Biochemist: The starting design is a 72-residue minibinder with this sequence: GKGKKMVYFPNFPQILRASDVEAVKKFFRSISDDDLEDLEEILEDYLEKSPDFDLSDLKELLEFIKELRRER

Its target is a bacterial Activator of Hsp90 ATPase homologue 1/2-like C-terminal domain-containing protein: MTTTSHRTATTSDRELVLTRHIEAPREKLFKAWTTPELLTQWFAPKPWSTPRAELDVRPGGANFVVMRGPDGTDFPNRGVYLEVVPNERLVFTDAYTEAWKPSEKPFMTVVLTFEEEAGPNGPGTRYTARVMHWTVADREAHEKMGFHEGWGQCTDQLAELVGAPKPTA

Modelled complex:
Amino acid sequence: MTTTSHRTATTSDRELVLTRHIEAPREKLFKAWTTPELLTQWFAPKPWSTPRAELDVRPGGANFVVMRGPDGTDFPNRGVYLEVVPNERLVFTDAYTEAWKPSEKPFMTVVLTFEEEAGPNGPGTRYTARVMHWTVADREAHEKMGFHEGWGQCTDQLAELVGAPKPTA
Amino acid sequence: GKGKKMVYFPNFPQILRASDVEAVKKFFRSISDDDLEDLEEILEDYLEKSPDFDLSDLKELLEFIKELRRER
Repeated sequence: MTTTSHRTATTSDRELVLTRHIEAPREKLFKAWTTPELLTQWFAPKPWSTPRAELDVRPGGANFVVMRGPDGTDFPNRGVYLEVVPNERLVFTDAYTEAWKPSEKPFMTVVLTFEEEAGPNGPGTRYTARVMHWTVADREAHEKMGFHEGWGQCTDQLAELVGAPKPTA
Repeated sequence: GKGKKMVYFPNFPQILRASDVEAVKKFFRSISDDDLEDLEEILEDYLEKSPDFDLSDLKELLEFIKELRRER
């Protein structure tokens, strides 16, 4: 049966998705996300920086990341992990500032998956960031403010950190 | 290379909503007129579509952008 209905899976109006093949083992990508001393090296799209990260990587554990703009202004961000499956899946949200303490202004929940994937130069990772928002307006604003470019640049920096070439779609 | 669109940290709207308004204003003073113009348009649309959200901080930031653009 050949039909055009064999296209992509349906994406909700409130989510944005980035997926890339990265020529690195998923263990390295997961470690780069879950080790504060690594996260600070790649997380912010240059010329932004990440001067501080504190990560309690367990379900209900808090994450705290400071973003520094090119002008030196610091923006602290707080959230919690919802799911931690080593080397496979990491889910976090800003809906809580620590386990079960609701935040005032939730914006997104991020689902990261790291799947083994054969590539042109041997085994790699299918890296997917699925970002879910509470409203269509939030998703539209996120996209207009450069979700694809920003998450793409950060993903290029992640690959560079782990010694991989530029990720591909 | 990448286009000349605003390059922000991937959760930039989260920063705008959750951060101290004065910190965001400090950042806005540092960015280009082109980026301020883009932000003004985006924030006008965002505020129009989100009437029940905490509008005072975002409205204040939008008015601040307009002021900066008039002064430059």

How does the binder sit?

Structural biologist: All the structures and binding effects here are computed, and none is measured. The binder's loop around P10 and its first helix lie against a largely nonpolar surface that includes target F107, M145 and W151. From helix 2, binder F27 meets target W48 and F75, while helix 3 runs along the target helix bearing D138, E140 and K144. Each round is compared with the parent, the best design so far.

Biochemist: Could you say whether N11Q is a favourable change for binding?

Structural biologist: It is predicted to be neutral, so the parent stays. In the binder's loop, N11 rests against target M108, whereas the longer glutamine only grazes target M67. Nearby, binder Q14 gains contacts and binder P13 loses some.

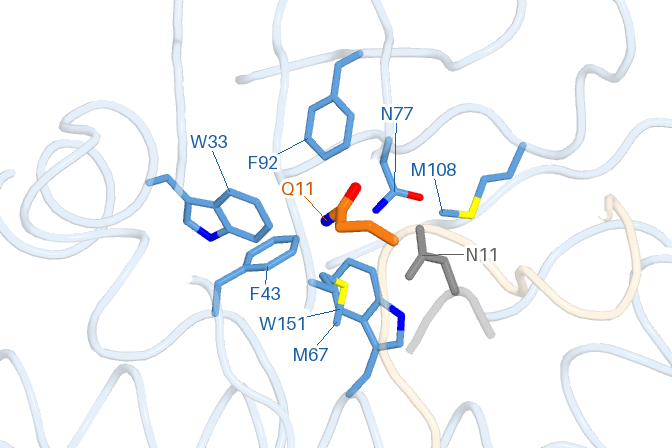
N11Q near target M67 and M108, with the old side chain gray, the new one orange and target residues blue. In every panel, a dashed line is a polar contact in that particular model; some don't hold up in repeat predictions, and the text doesn't count them.

Biochemist: Does A23F make the binder bind better?

Structural biologist: No, predicted binding is worse, and the change is dropped. The helix 2 alanine just brushes target T73 and F75, and phenylalanine presses against T73. A bulky aromatic ring may be a poor partner for that small, polar side chain.

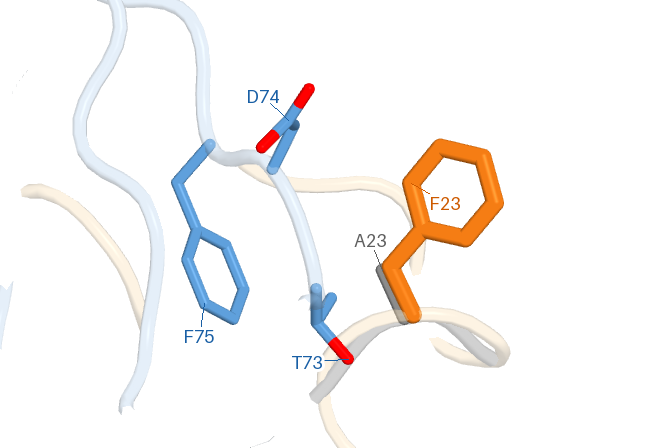
A23F beside target T73, D74 and F75.

Biochemist: Is N11G worth pursuing?

Structural biologist: Not for binding, which is modelled as unchanged, so N11 stays. Glycine has only glancing contact with target M108, H142 and W151. Since both lengthening and removing the side chain are tolerated, it probably contributes little in this parent.

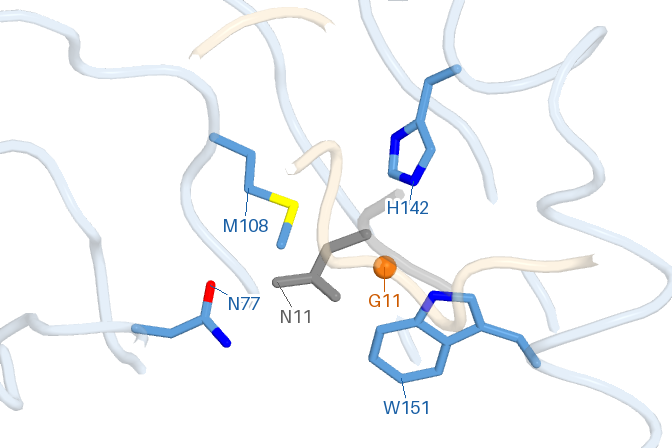
N11G among target M108, H142 and W151.

Biochemist: Is Q14T an improvement over the parent?

Structural biologist: No, it is predicted to be on par and isn't kept. In helix 1, Q14 hydrogen-bonds to target D94 and lies against target F107. The shorter threonine loses both and skims target N77, though new contacts elsewhere, such as binder M6 with target M145, may compensate.

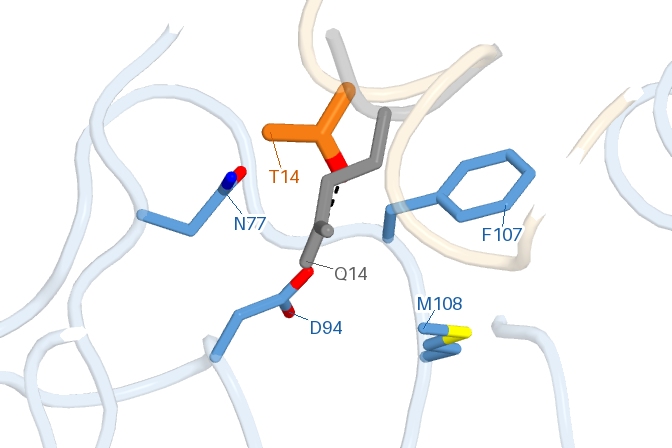
Q14T with target N77, D94 and F107.

Biochemist: Would F53R be a favourable change?

Structural biologist: Yes, it is favourable in the predictions and becomes the parent. This loop phenylalanine has no steady target contact, while arginine forms a salt bridge with target D138. Binder R17 gives up its own bridge to D138 and settles against target K105. The gain plausibly comes from giving an idle position a long, positive side chain that reaches the acid.

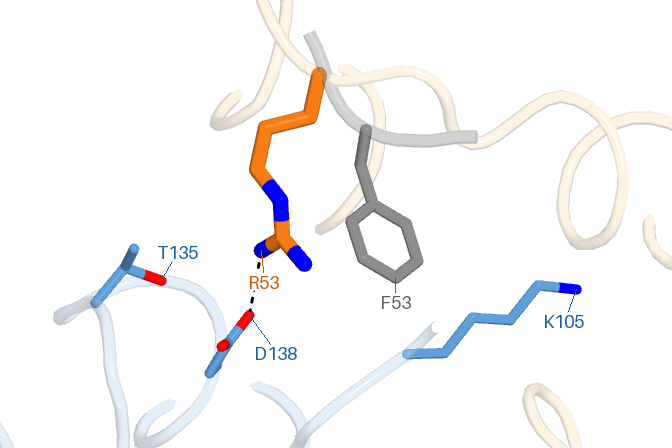
F53R near target K105, T135 and D138.

Biochemist: Does Y8F improve binding on that new parent?

Structural biologist: No, computed binding stays about the same, and Y8 remains. Without its hydroxyl, this loop ring still leans on target M145 but loses target G146, so the hydroxyl seems dispensable.

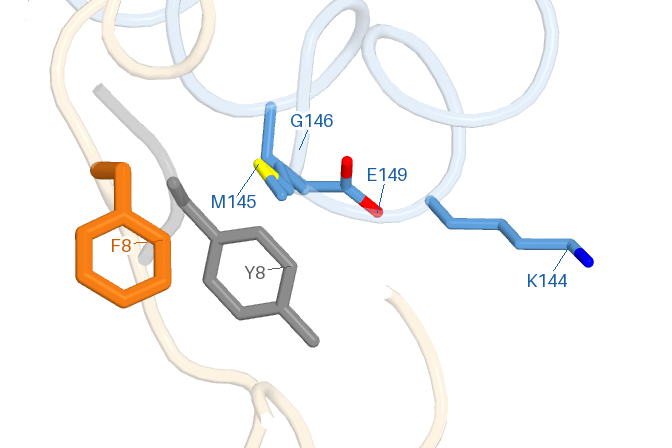
Y8F beside target M145 and G146.

Biochemist: Is the R17W/I42V variant worth pursuing?

Structural biologist: No, it is expected to bind worse and is set aside. In helix 1, R17 lies against target K105 and hydrogen-bonds to it through the binder backbone, while tryptophan only brushes target K105 and F107. In helix 3, valine keeps the isoleucine's contacts with target A141, K144 and M145. That points toward R17W as the cost, but this round doesn't separate the two.

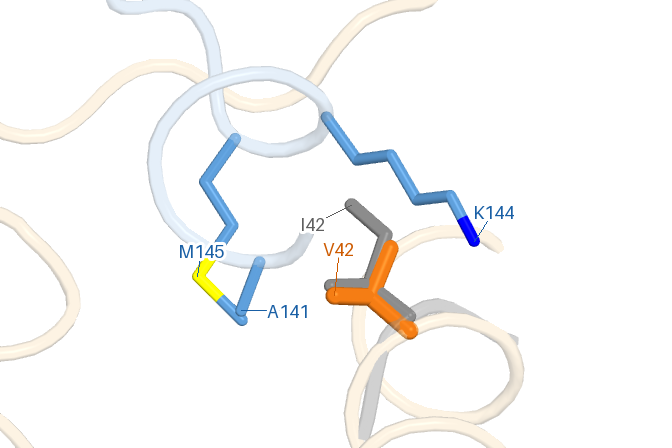
I42V against target A141, K144 and M145.

Biochemist: Does P10F improve on the parent?

Structural biologist: No, it is modelled as on par, so proline stays. This loop residue nestles against target P45, W151 and C154, with a backbone hydrogen bond to target H142. Phenylalanine finds no stable contact and the binder shifts. Binder L16 now meets target F107 and A141, which may offset the loss.

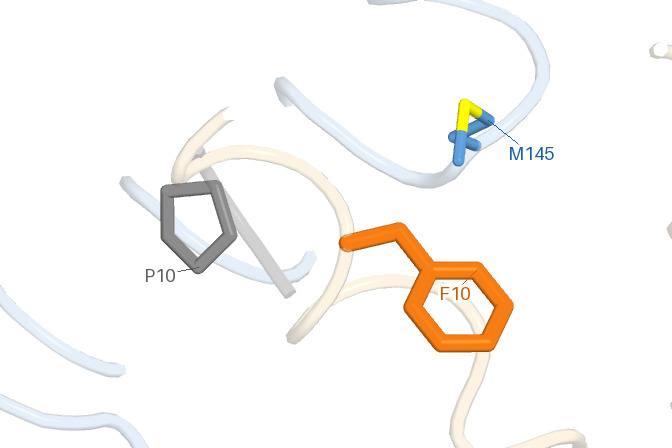
P10F near target M145, with the old binder laid onto the new pose.

Biochemist: Is K4T favourable for binding?

Structural biologist: It is predicted to be neither favourable nor harmful, and isn't carried forward. Neither residue at this loop position holds a contact with the target, so the charge probably matters little.

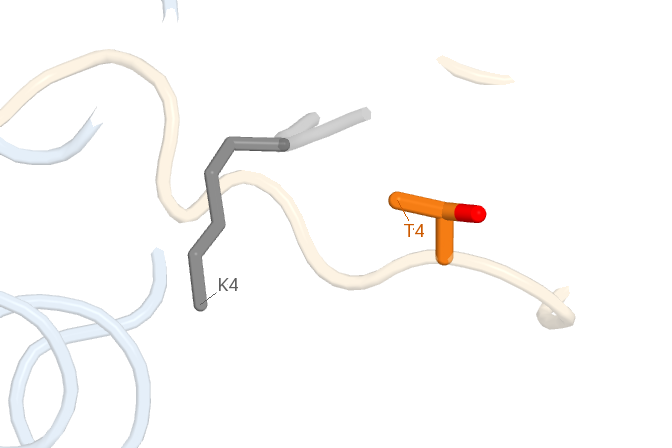
K4T with the old binder laid onto the new pose and no target residue close enough to draw.

Biochemist: Does P10I make it bind better?

Structural biologist: No, predicted binding is about the same, and the parent stands. Isoleucine keeps target P45 but trades target W151 and C154 for F43 and M67 as the binder moves. One set of nonpolar contacts appears to substitute for another.

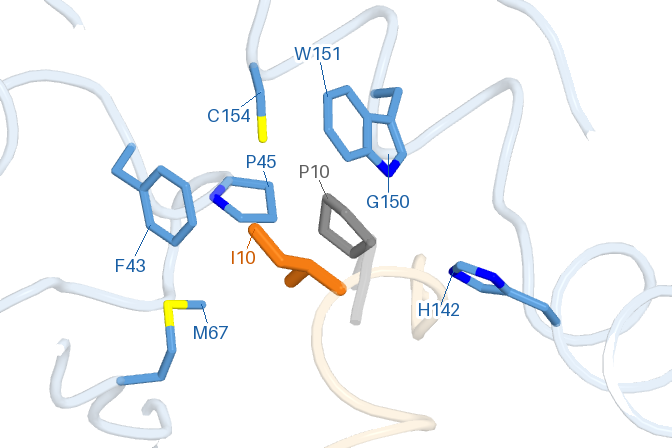
P10I among target F43, P45, M67 and W151.

Biochemist: Is P10S/R17Q worth taking further?

Structural biologist: Not for binding, which is computed as unchanged, so neither is kept. The small, polar serine only skims the proline's site, and the pose shifts. Glutamine removes a positive charge beside target K105, hydrogen-bonds to that residue's backbone and to target D94, and touches target F107. A loss and a gain could be cancelling.

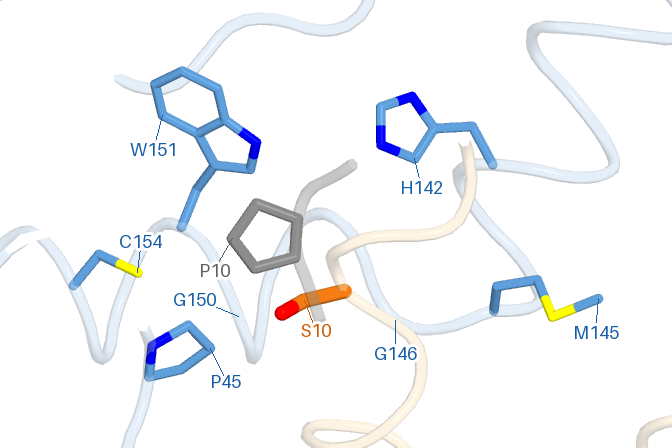
P10S near target P45, H142 and W151.

Biochemist: Is F27I an improvement?

Structural biologist: No, the prediction puts it level with the parent, and F27 stays. Both side chains reach from helix 2 to target W48 and F75, suggesting that this aromatic patch accepts hydrophobic bulk with or without a ring.

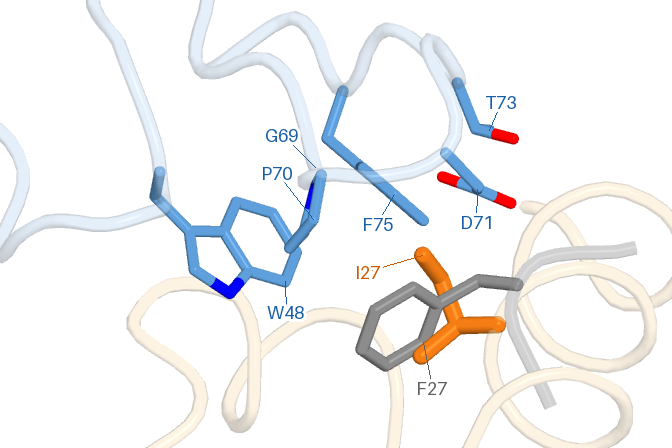
F27I against target W48 and F75.

Biochemist: Could you say whether I15Y is favourable?

Structural biologist: It is neutral in the predictions and isn't adopted. In helix 1, I15 contacts target F75 and N77, and the larger tyrosine adds target M67 and P76. There seems to be room for a ring, but the extra contact brings no computed benefit.

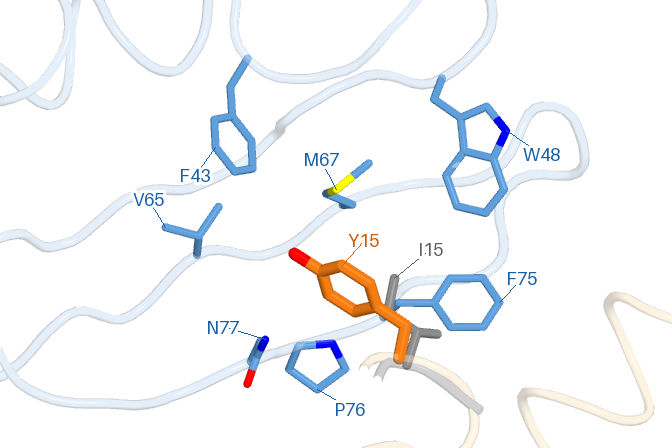
I15Y with target M67, F75, P76 and N77.

Biochemist: Does D45N strengthen binding?

Structural biologist: No, modelled binding holds about steady, so D45 remains. This helix 3 aspartate forms a salt bridge with target K144 but also sits near the negative target E140. Neutral asparagine hardly engages either, presumably removing an attraction and a repulsion together.

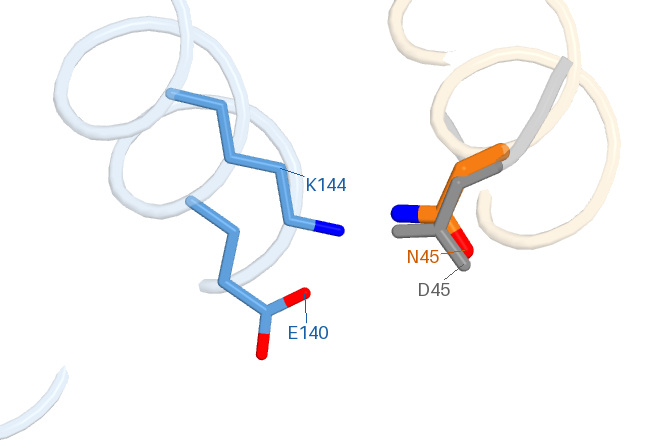
D45N near target E140 and K144.

Biochemist: Is Y8F/L16I worth pursuing?

Structural biologist: Not for binding, which is predicted to be unchanged, and the parent stays. Binder Y8 in the loop and L16 in helix 1 both rest on target M145, and their replacements only graze it. Loosening these contacts appears tolerable, perhaps because other binder residues also surround that methionine.

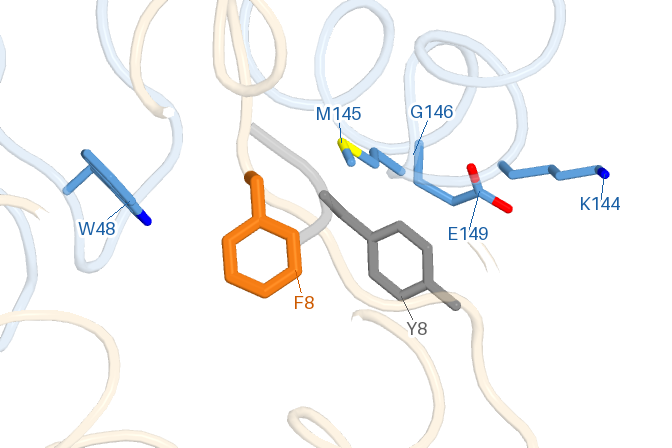
Y8F, from Y8F/L16I, near target W48 and M145.

Biochemist: Is A23E an improvement over the parent?

Structural biologist: Yes, it is a predicted improvement and becomes the parent. Glutamate lies against target T73 and F75, which alanine scarcely reaches. Its flexible chain and polar tip may fit where the rigid phenylalanine ring doesn't. The pose also shifts, bringing binder M6 to target K144 and E149 and taking binder F9 off target P45, W48 and M67, so the gain may not be purely local.

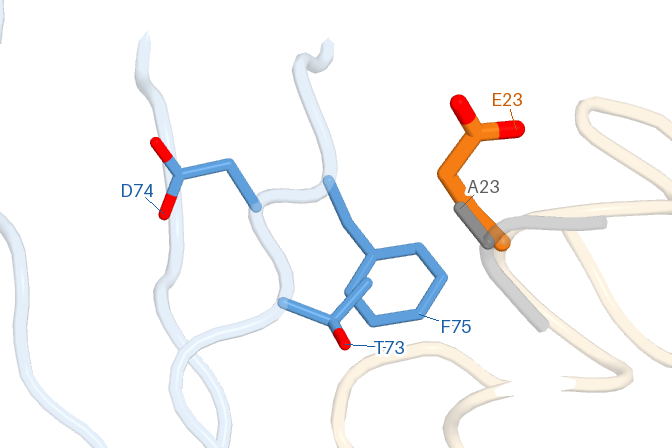
A23E beside target T73, D74 and F75.

Biochemist: On that parent, is D57M a favourable change?

Structural biologist: No, it is predicted to be strongly unfavourable, so D57 stays. In this pose, both aspartate and methionine on helix 4 make only slight contact with target K105. Losing a negative charge near that lysine may matter, and helix 1 rearranges its hydrogen bonds, but the contacts don't explain so large a drop.

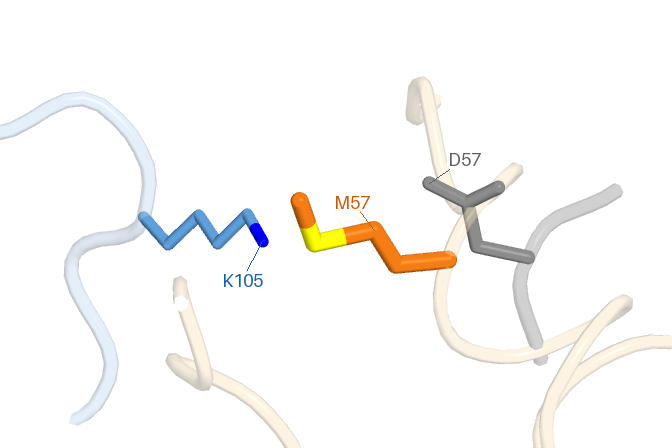
D57M near target K105.

Biochemist: Does F9P/A18Q make the binder bind better?

Structural biologist: Yes, predicted binding goes up, and both changes are kept. In the parent's loop, F9 touches target M145 and shares a backbone hydrogen bond with it. With a shift in pose, proline instead sits against target P45, W48 and M67. In helix 1, A18 offers only a backbone hydrogen bond to target K105, whereas glutamine bonds to target D94 and the K105 backbone. A stiffer loop and a longer polar reach could both help, but neither change appears alone.

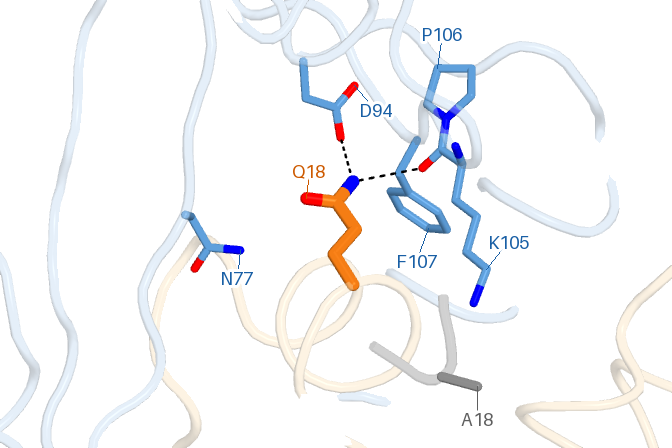
A18Q near target D94 and K105, with the old binder laid onto the new pose.

Biochemist: Which design is best overall?

Structural biologist: The one carrying F9P/A18Q/A23E/F53R. It is predicted to bind far better than the start, and its interface is modelled with confidence.

Its sequence is: GKGKKMVYPPNFPQILRQSDVEEVKKFFRSISDDDLEDLEEILEDYLEKSPDRDLSDLKELLEFIKELRRER

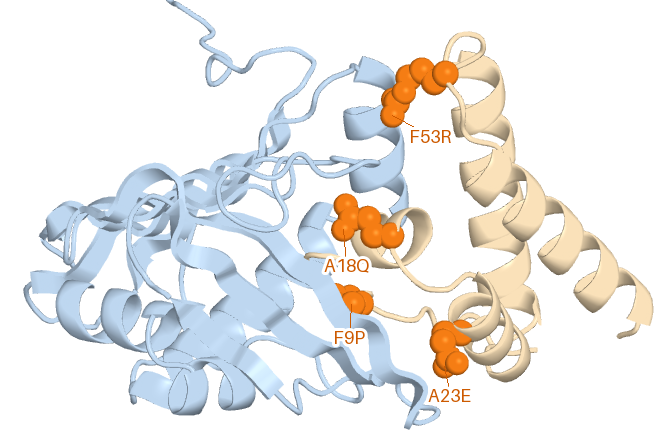
The whole final complex, with the target pale blue, the binder pale orange and the side chains that differ from the start as orange spheres.

Biochemist: What does this target want from a binder?

Structural biologist: The predictions favour a nonpolar centre with well-placed polar groups around it. Binder P9 and P10 cover target P45, W48, W151 and C154. Binder F12, P13, L16 and I42 gather around target M145, and binder I15 and F27 meet target W48 and F75. This centre tolerates several substitutions, but larger side chains at binder positions 10 and 15 gain nothing.

Around it, they favour arginine at binder 53 for target D138, glutamate at binder 23 against target T73, and aspartate at binder 57, which forms a salt bridge with target K105 in the final design. Glutamine at binder 18, reaching target D94, is favoured together with proline at 9. They argue against phenylalanine at binder 23, the R17W/I42V pair and, most strongly, replacing the aspartate at 57 with methionine.